# Swap by swap: a minibinder against an addiction module antidote protein

The target was the addiction module antidote protein from Methylobacteriaceae.

Target sequence: MALETQPYDSAEHLKTPEHIAAYLDAVLEDNDPALLAHALGVIARARGMTQIAQDVGRSREQLYRTLSDKGNPQLDTLMGVLKSLGLRLSVHPVDVERSA

Starting binder: NRTIELNPTPEELAQVFKDLHKATSEKEKKAALRKLVYKQVGDILSDKMIDAIVDKMYEENPDFDEDHYYFRFII

Predicted structure:
Amino acid sequence: MALETQPYDSAEHLKTPEHIAAYLDAVLEDNDPALLAHALGVIARARGMTQIAQDVGRSREQLYRTLSDKGNPQLDTLMGVLKSLGLRLSVHPVDVERSA
Amino acid sequence: NRTIELNPTPEELAQVFKDLHKATSEKEKKAALRKLVYKQVGDILSDKMIDAIVDKMYEENPDFDEDHYYFRFII
Repeated sequence: MALETQPYDSAEHLKTPEHIAAYLDAVLEDNDPALLAHALGVIARARGMTQIAQDVGRSREQLYRTLSDKGNPQLDTLMGVLKSLGLRLSVHPVDVERSA
Repeated sequence: NRTIELNPTPEELAQVFKDLHKATSEKEKKAALRKLVYKQVGDILSDKMIDAIVDKMYEENPDFDEDHYYFRFII
């Protein structure tokens, strides 16, 4: 039995606004700005950095760096990226952790 | 030959992403990937094959650059 891989792009799993929203909601549970920036970078690469950069009025290179694990996007960039993805910000109370 | 494809939910994708973001070593990164692979195909594949898949996933994307988290496999 031989193990071979085929190229596979994660864009297939982050294609709809519903999937992106669920993904981001799970990421946001950690309440970590760097993690969020990094997650948006993953989504932007999966969906197409060029179109998102056009929508927010940034160069691709600026957006690539800003949406990295070392990036700190300004609020207008964050909201613009979400809007480009068909999403808007909303807020929820922080849930208390529960043991099962 | 048969094709095995990982098909995680958005929540499972987010969990592996969180684990990889926190990982600081190859060992920790492979452990995060193994959790996903085991959940997806642990009832189908042996531990040895799962470890081989994890090794291959890491080999192809060691820097965690977000393009290739999930693979199709021919066995």

All structures and binding outcomes here were computed predictions, not lab measurements.

## N7→L

Binder loop residue N7 only grazed target H13. Set against the starting binder, the N7→L variant was predicted to bind about equally well. The leucine found no lasting contact, so this position probably contributed little either way. The starting sequence remained the running best.

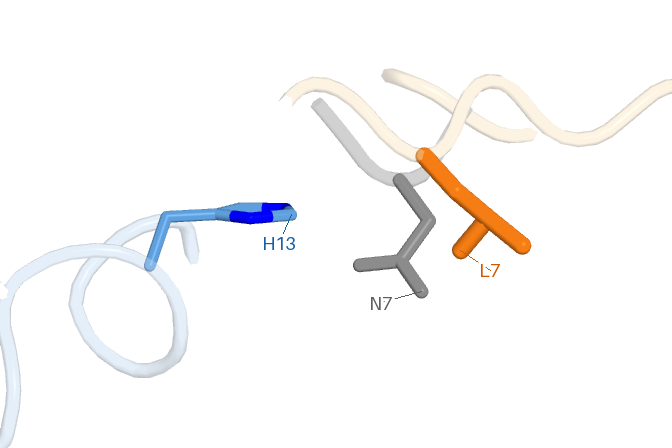
N7→L beside target H13, with the old side chain in gray, the new one in orange and the target residue in blue. In every panel, a dashed line is a polar contact in that particular model; the text goes by what most predictions agree on, which may be fewer bonds.

## P8→H + F73→Y

Binder P8, in a loop, rested against target H13, while F73, on the binder's second strand, lay against target L3 and T5. Together, the swaps gave a likely poorer binder than the running best in the prediction. Both new side chains only skimmed the target, although binder Y70 picked up target D9. Loosening two snug nonpolar contacts could explain the loss, but the blame could not be divided.

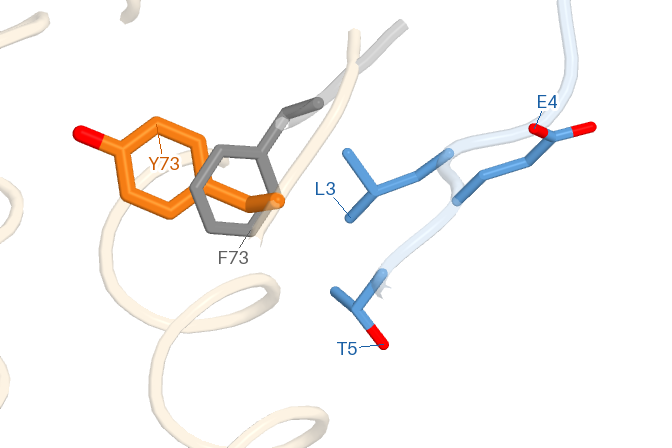
F73→Y with target L3, E4 and T5.

## E5→Q + E11→P

Binder E5, on the first strand, brushed target Y8, and binder E11, in helix 1, brushed target A22 and A26. When modelled, the pair hurt binding. Q5 settled against target Y8, but binder F17 lost target V27, L35 and H38. Proline restricts the backbone and may have shifted helix 1, though it was never tested alone.

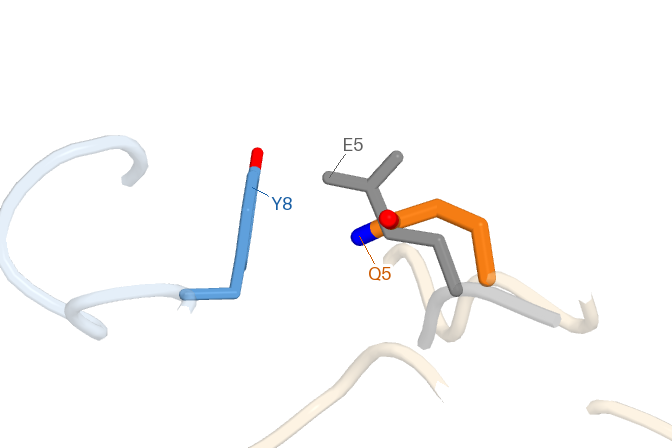
E5→Q with target Y8.

## K18→N

Binder K18, in helix 1, formed salt bridges with target E29 and D30, hydrogen-bonded to the backbone of target A26 and leaned on target V27. The K18→N variant was predicted to be a far weaker binder than the running best. It could not be placed reliably on the target, so there were no new contacts to read. A short, neutral asparagine presumably could not replace lysine's reach and positive charge at this acidic patch.

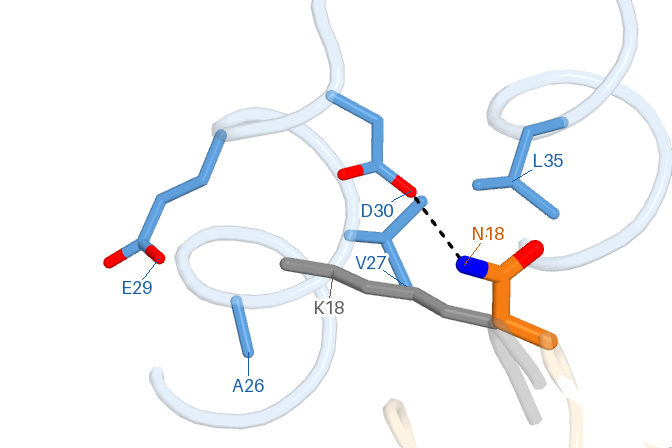
K18→N with target A26, V27, E29, D30 and L35.

## D67→A + F71→Y

In the loop before the binder's second strand, D67 made glancing contact with target D9, S10 and R45, and F71 with target Y8. This design came out as a likely better binder in the prediction and became the running best.

Y71 nestled against target Y8 and H13, A67 stayed lightly in touch with target S10, and binder F17 let go of target V27. Tyrosine keeps the ring and adds a polar tip, which plausibly suited those polar aromatic neighbours. Losing a negative charge near target D9 may also have helped, but this design did not separate the two effects.

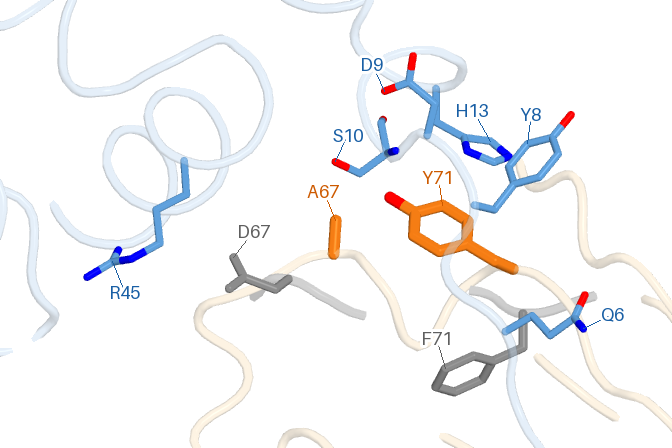
D67→A + F71→Y with target Q6, Y8, D9, S10, H13 and R45.

## K56→W + F73→L

Binder K56, in helix 3, lay against target T5, and binder F73 covered target L3 and T5. The two swaps hurt predicted binding and were dropped. W56 still met target T5, L73 kept only target L3, and binder I75 gained target M1. Leucine may have covered this stretch less well than a flat ring, or tryptophan may have been a poor substitute for flexible lysine.

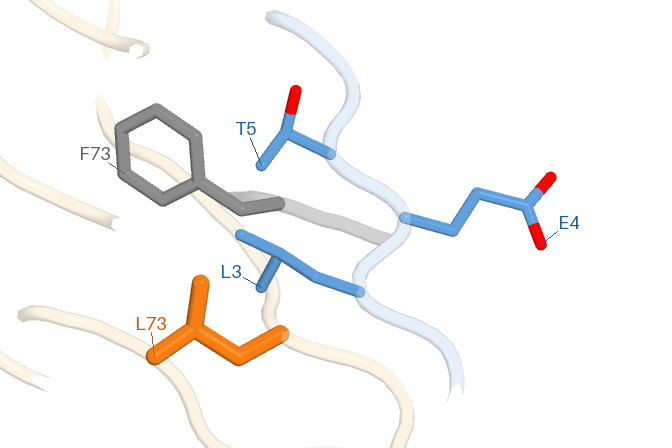
F73→L with target L3, E4 and T5.

## F17→Y

Binder F17, in helix 1, sat against a largely nonpolar patch of target L35, H38, A39 and V42. Compared with the running best, F17→Y was computed to bind far more weakly. No trustworthy bound arrangement emerged. The patch probably had neither room for the added hydroxyl nor a well-placed hydrogen-bond partner for it.

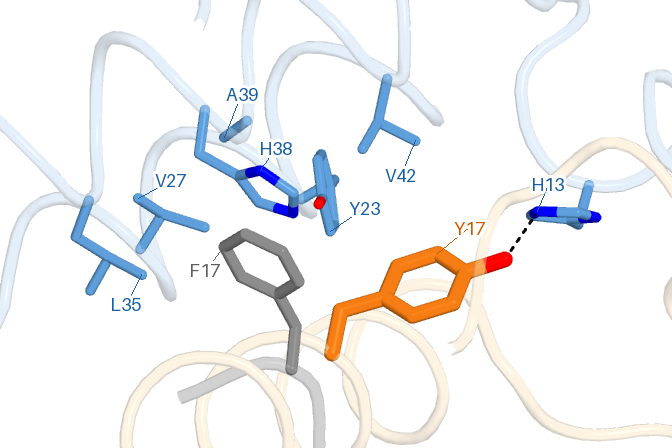
F17→Y with target H13, Y23, V27, L35, H38, A39 and V42.

## F17→L

This swap replaced the same binder phenylalanine, facing target L35, H38, A39 and V42, with leucine. The prediction pointed to a better binder than the running best, and the swap was carried forward. L17 kept target L35, H38 and A39 but not V42, while binder L13 gained target L14. Read alongside the tyrosine result, this suggested a tight site where a smaller nonpolar side chain let the helix seat more comfortably.

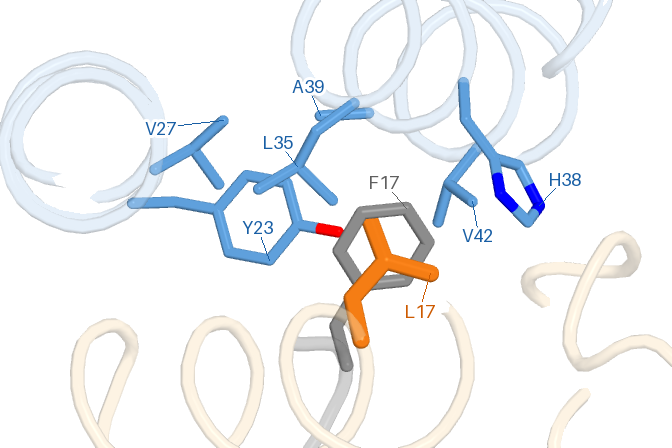
F17→L with target Y23, V27, L35, H38, A39 and V42.

## E60→K + E66→P + Y69→F

Binder E60, in helix 3, hydrogen-bonded to target T5. In the following binder loop, E66 by now only grazed target R45, and Y69 had no consistent partner. The three swaps together helped modelled binding, giving a new running best.

P66 rested on target V42, while K60 brushed target T5 and F69 brushed target Y8 and S10. Binder D65 formed a salt bridge with target R45, giving up its packing there and its hydrogen bond to target H38. Binder K56 gained target L3, and binder K18 lost target V27. Proline may have stiffened the loop in a useful shape, but no single swap could claim the gain.

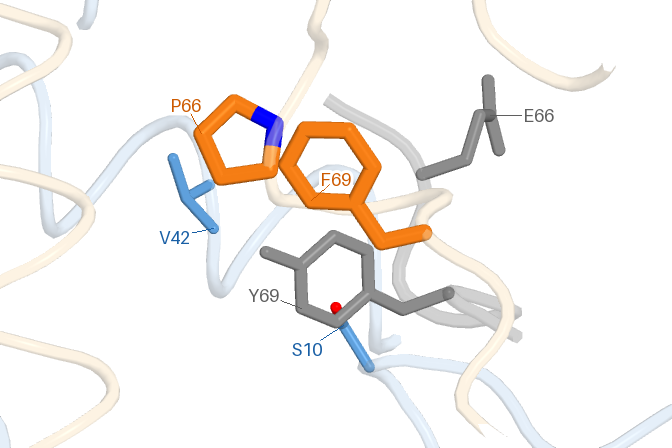
E66→P + Y69→F with target S10 and V42, the old binder laid onto the new pose.

## E12→D + I75→Q

Binder E12, in helix 1, had no stable contact with the target, and I75, the binder's last residue, lightly touched target A2 and L3. This variant was predicted to bind more strongly than the running best and took its place. D12 likewise had no partner, and Q75 only skimmed target M1, A2 and L3. The contacts did not explain the improvement.

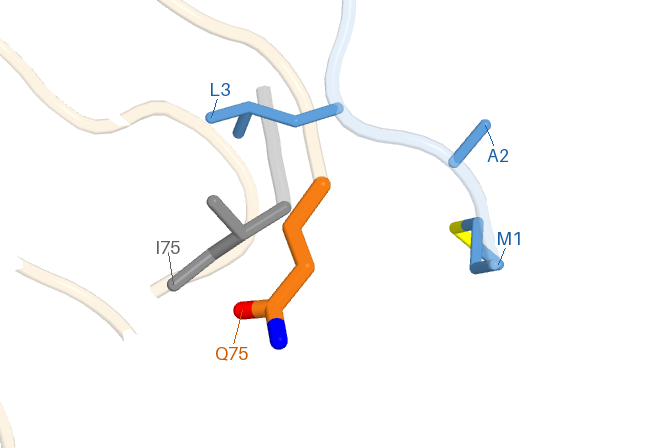
I75→Q with target M1, A2 and L3.

## A14→S

Binder A14, in helix 1, tucked its methyl group against target Y23 and A26. With serine there, the design was expected to be a much poorer binder than the running best. S14 kept target Y23 but lost A26, and binder Y71 came off target Y8. A hydroxyl was probably costly in this close nonpolar contact, and serine also favors helices less than alanine does.

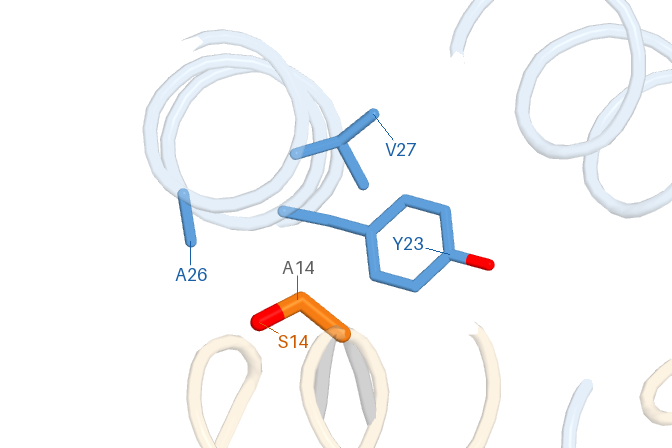
A14→S with target Y23, A26 and V27.

## F69→L

Binder loop residue F69 made only faint contact with target S10. Swapping it for leucine badly hurt computed binding. L69 had no persistent target contact, but losing so light a touch hardly explained so large a drop. The ring may instead have supported the shape of the binder's own loop.

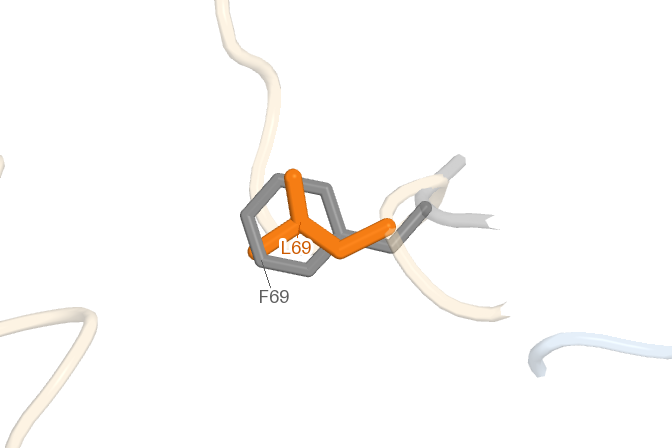
F69→L, with no target residue close enough to be drawn.

## E5→I + E11→Y

Binder E5 still grazed target Y8, and binder E11 grazed target A22 and A26. Set against the running best, the double variant was a weaker binder in the prediction. I5 pressed against target Y8 and Y11 against target A26, so the closer contacts did not account for the result. Both designs that removed these two glutamates fared worse, hinting that their charge or their role in the binder's fold mattered.

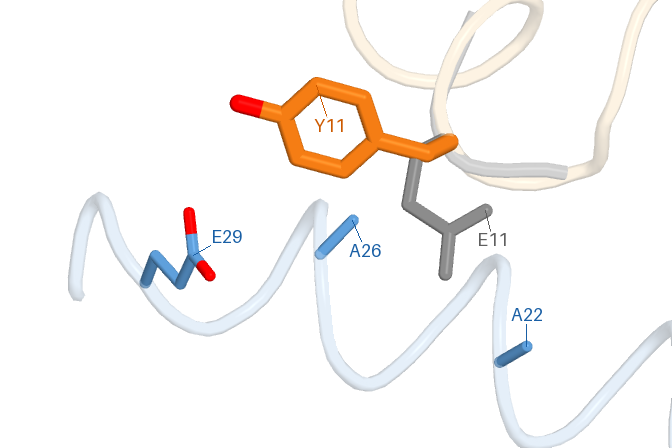
E11→Y with target A22, A26 and E29.

## Y71→F

Binder Y71 now lay against target Y8, S10 and H13, and this swap restored the original phenylalanine. The modelled result was a likely far poorer binder than the running best. F71 met target T5 instead, binder K56 lost its packing and backbone hydrogen bond with target L3, and binder K60 lost target T5. Only the hydroxyl had been removed, which isolated its importance in this background. It apparently helped position the ring and the surrounding interface, although no hydrogen bond from it to the target was seen.

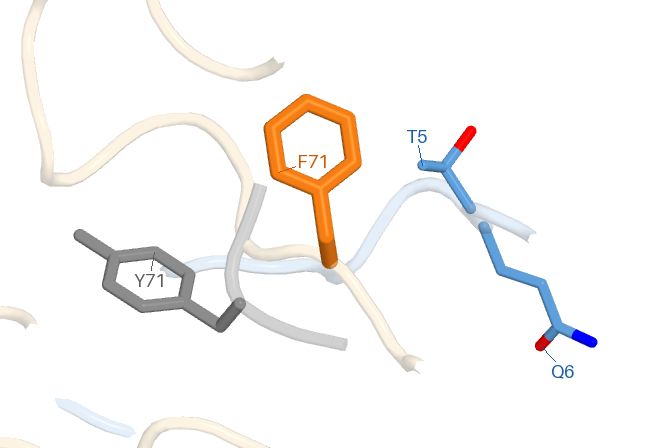
Y71→F with target T5 and Q6, the old binder laid onto the new pose.

## N7→H + P8→S + A67→L

Binder N7 brushed target H13, and binder P8 rested on it. Binder A67 made a backbone hydrogen bond to target S10 and fitted against target V42, R45 and A46. Together, these swaps sharply hurt predicted binding.

H7 found no steady partner, S8 hydrogen-bonded to target Y8, and L67 kept target S10, V42 and A46 but lost R45. Binder L6, L13 and K18 gained contacts, yet binder H21 lost its hydrogen bond to target H38 and binder K56 released target L3. Leucine may have been too bulky, or losing proline may have loosened the first loop.

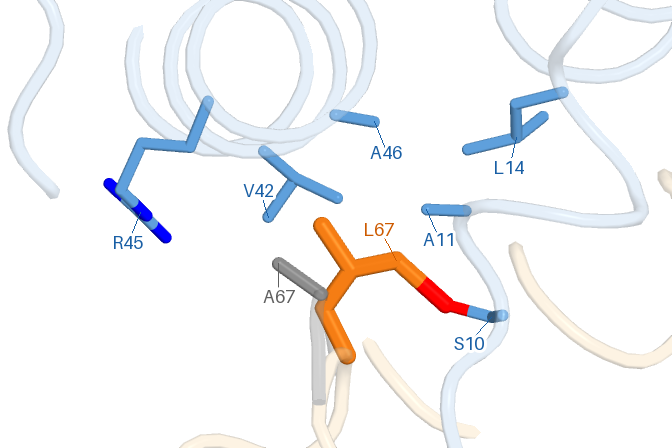
A67→L with target S10, A11, L14, V42, R45 and A46.

## H68→Y + F69→Y

Binder loop residues H68 and F69 each lightly touched target S10. The variant with tyrosine at both was predicted to be a much weaker binder than the running best. Y68 reached target V42, Y69 skimmed target Y8, and binder A67 lost target A46. The larger ring at 68 may have nudged A67 out of place, though the restored hydroxyl at 69 could also have contributed.

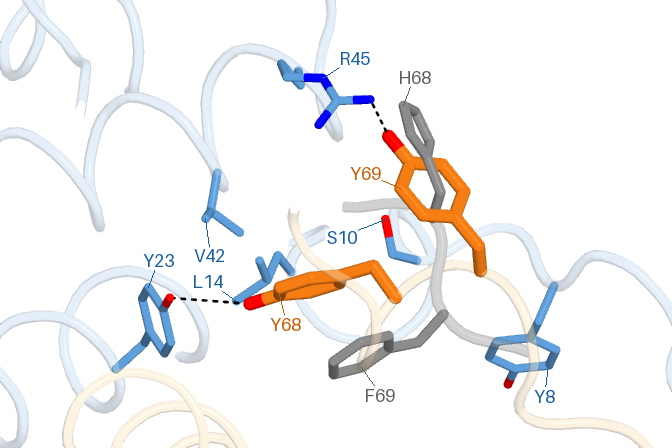
H68→Y + F69→Y with target Y8, S10, L14, Y23, V42 and R45.

## The final design and what this target wants

The best design overall carried E12→D + F17→L + E60→K + E66→P + D67→A + Y69→F + F71→Y + I75→Q. It was predicted to bind far better than the start, with a confidently modelled interface.

Final binder: NRTIELNPTPEDLAQVLKDLHKATSEKEKKAALRKLVYKQVGDILSDKMIDAIVDKMYEKNPDFDPAHFYYRFIQ

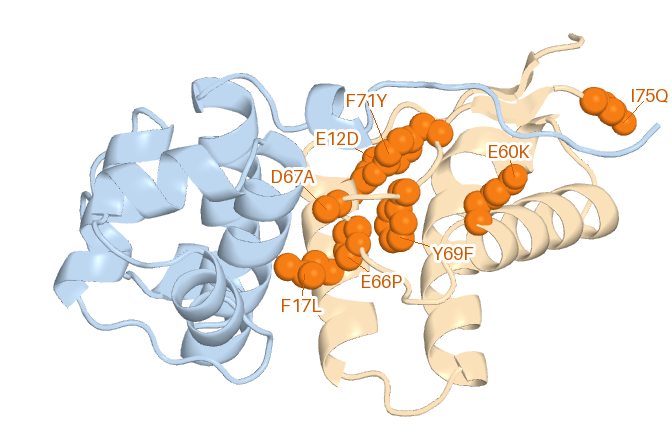
The whole final complex, with the target in pale blue, the binder in pale orange and side chains that differ from the start as orange spheres.

Along binder helix 1, the predictions favored a compact nonpolar face with polar anchors at one end. Binder P10, L13 and A14 gathered around target Y23, and alanine at 14 did far better than serine. At 17, facing target L35, H38 and A39, leucine beat phenylalanine, and tyrosine did far worse. Position 18 favored a long, positive lysine for target E29 and D30. Binder H21 hydrogen-bonded to target H38, but like P10 and L13 it was never varied.

In the binder's late loop, the clearest predicted preferences were tyrosine at 71, against target Y8, S10 and H13, and phenylalanine over leucine at 69. Binder D65 paired with target R45, while compact P66 and A67 fitted against target V42, although both arrived with other swaps. Beyond the loop, binder R72 and I74 paired backbone to backbone with target Q6 and E4, and binder helix 3 and F73 covered target L3 and T5.

The predictions argued against adding hydroxyls at binder 14 or 17 and against removing the one at 71. On the weaker evidence of combined swaps, they also disfavored extra bulk at 67 and 68 and replacing binder P8, F73 or the E5 and E11 pair. Overall, they favored side chains whose size and polarity matched each patch, since several designs gained a contact and still lost predicted binding.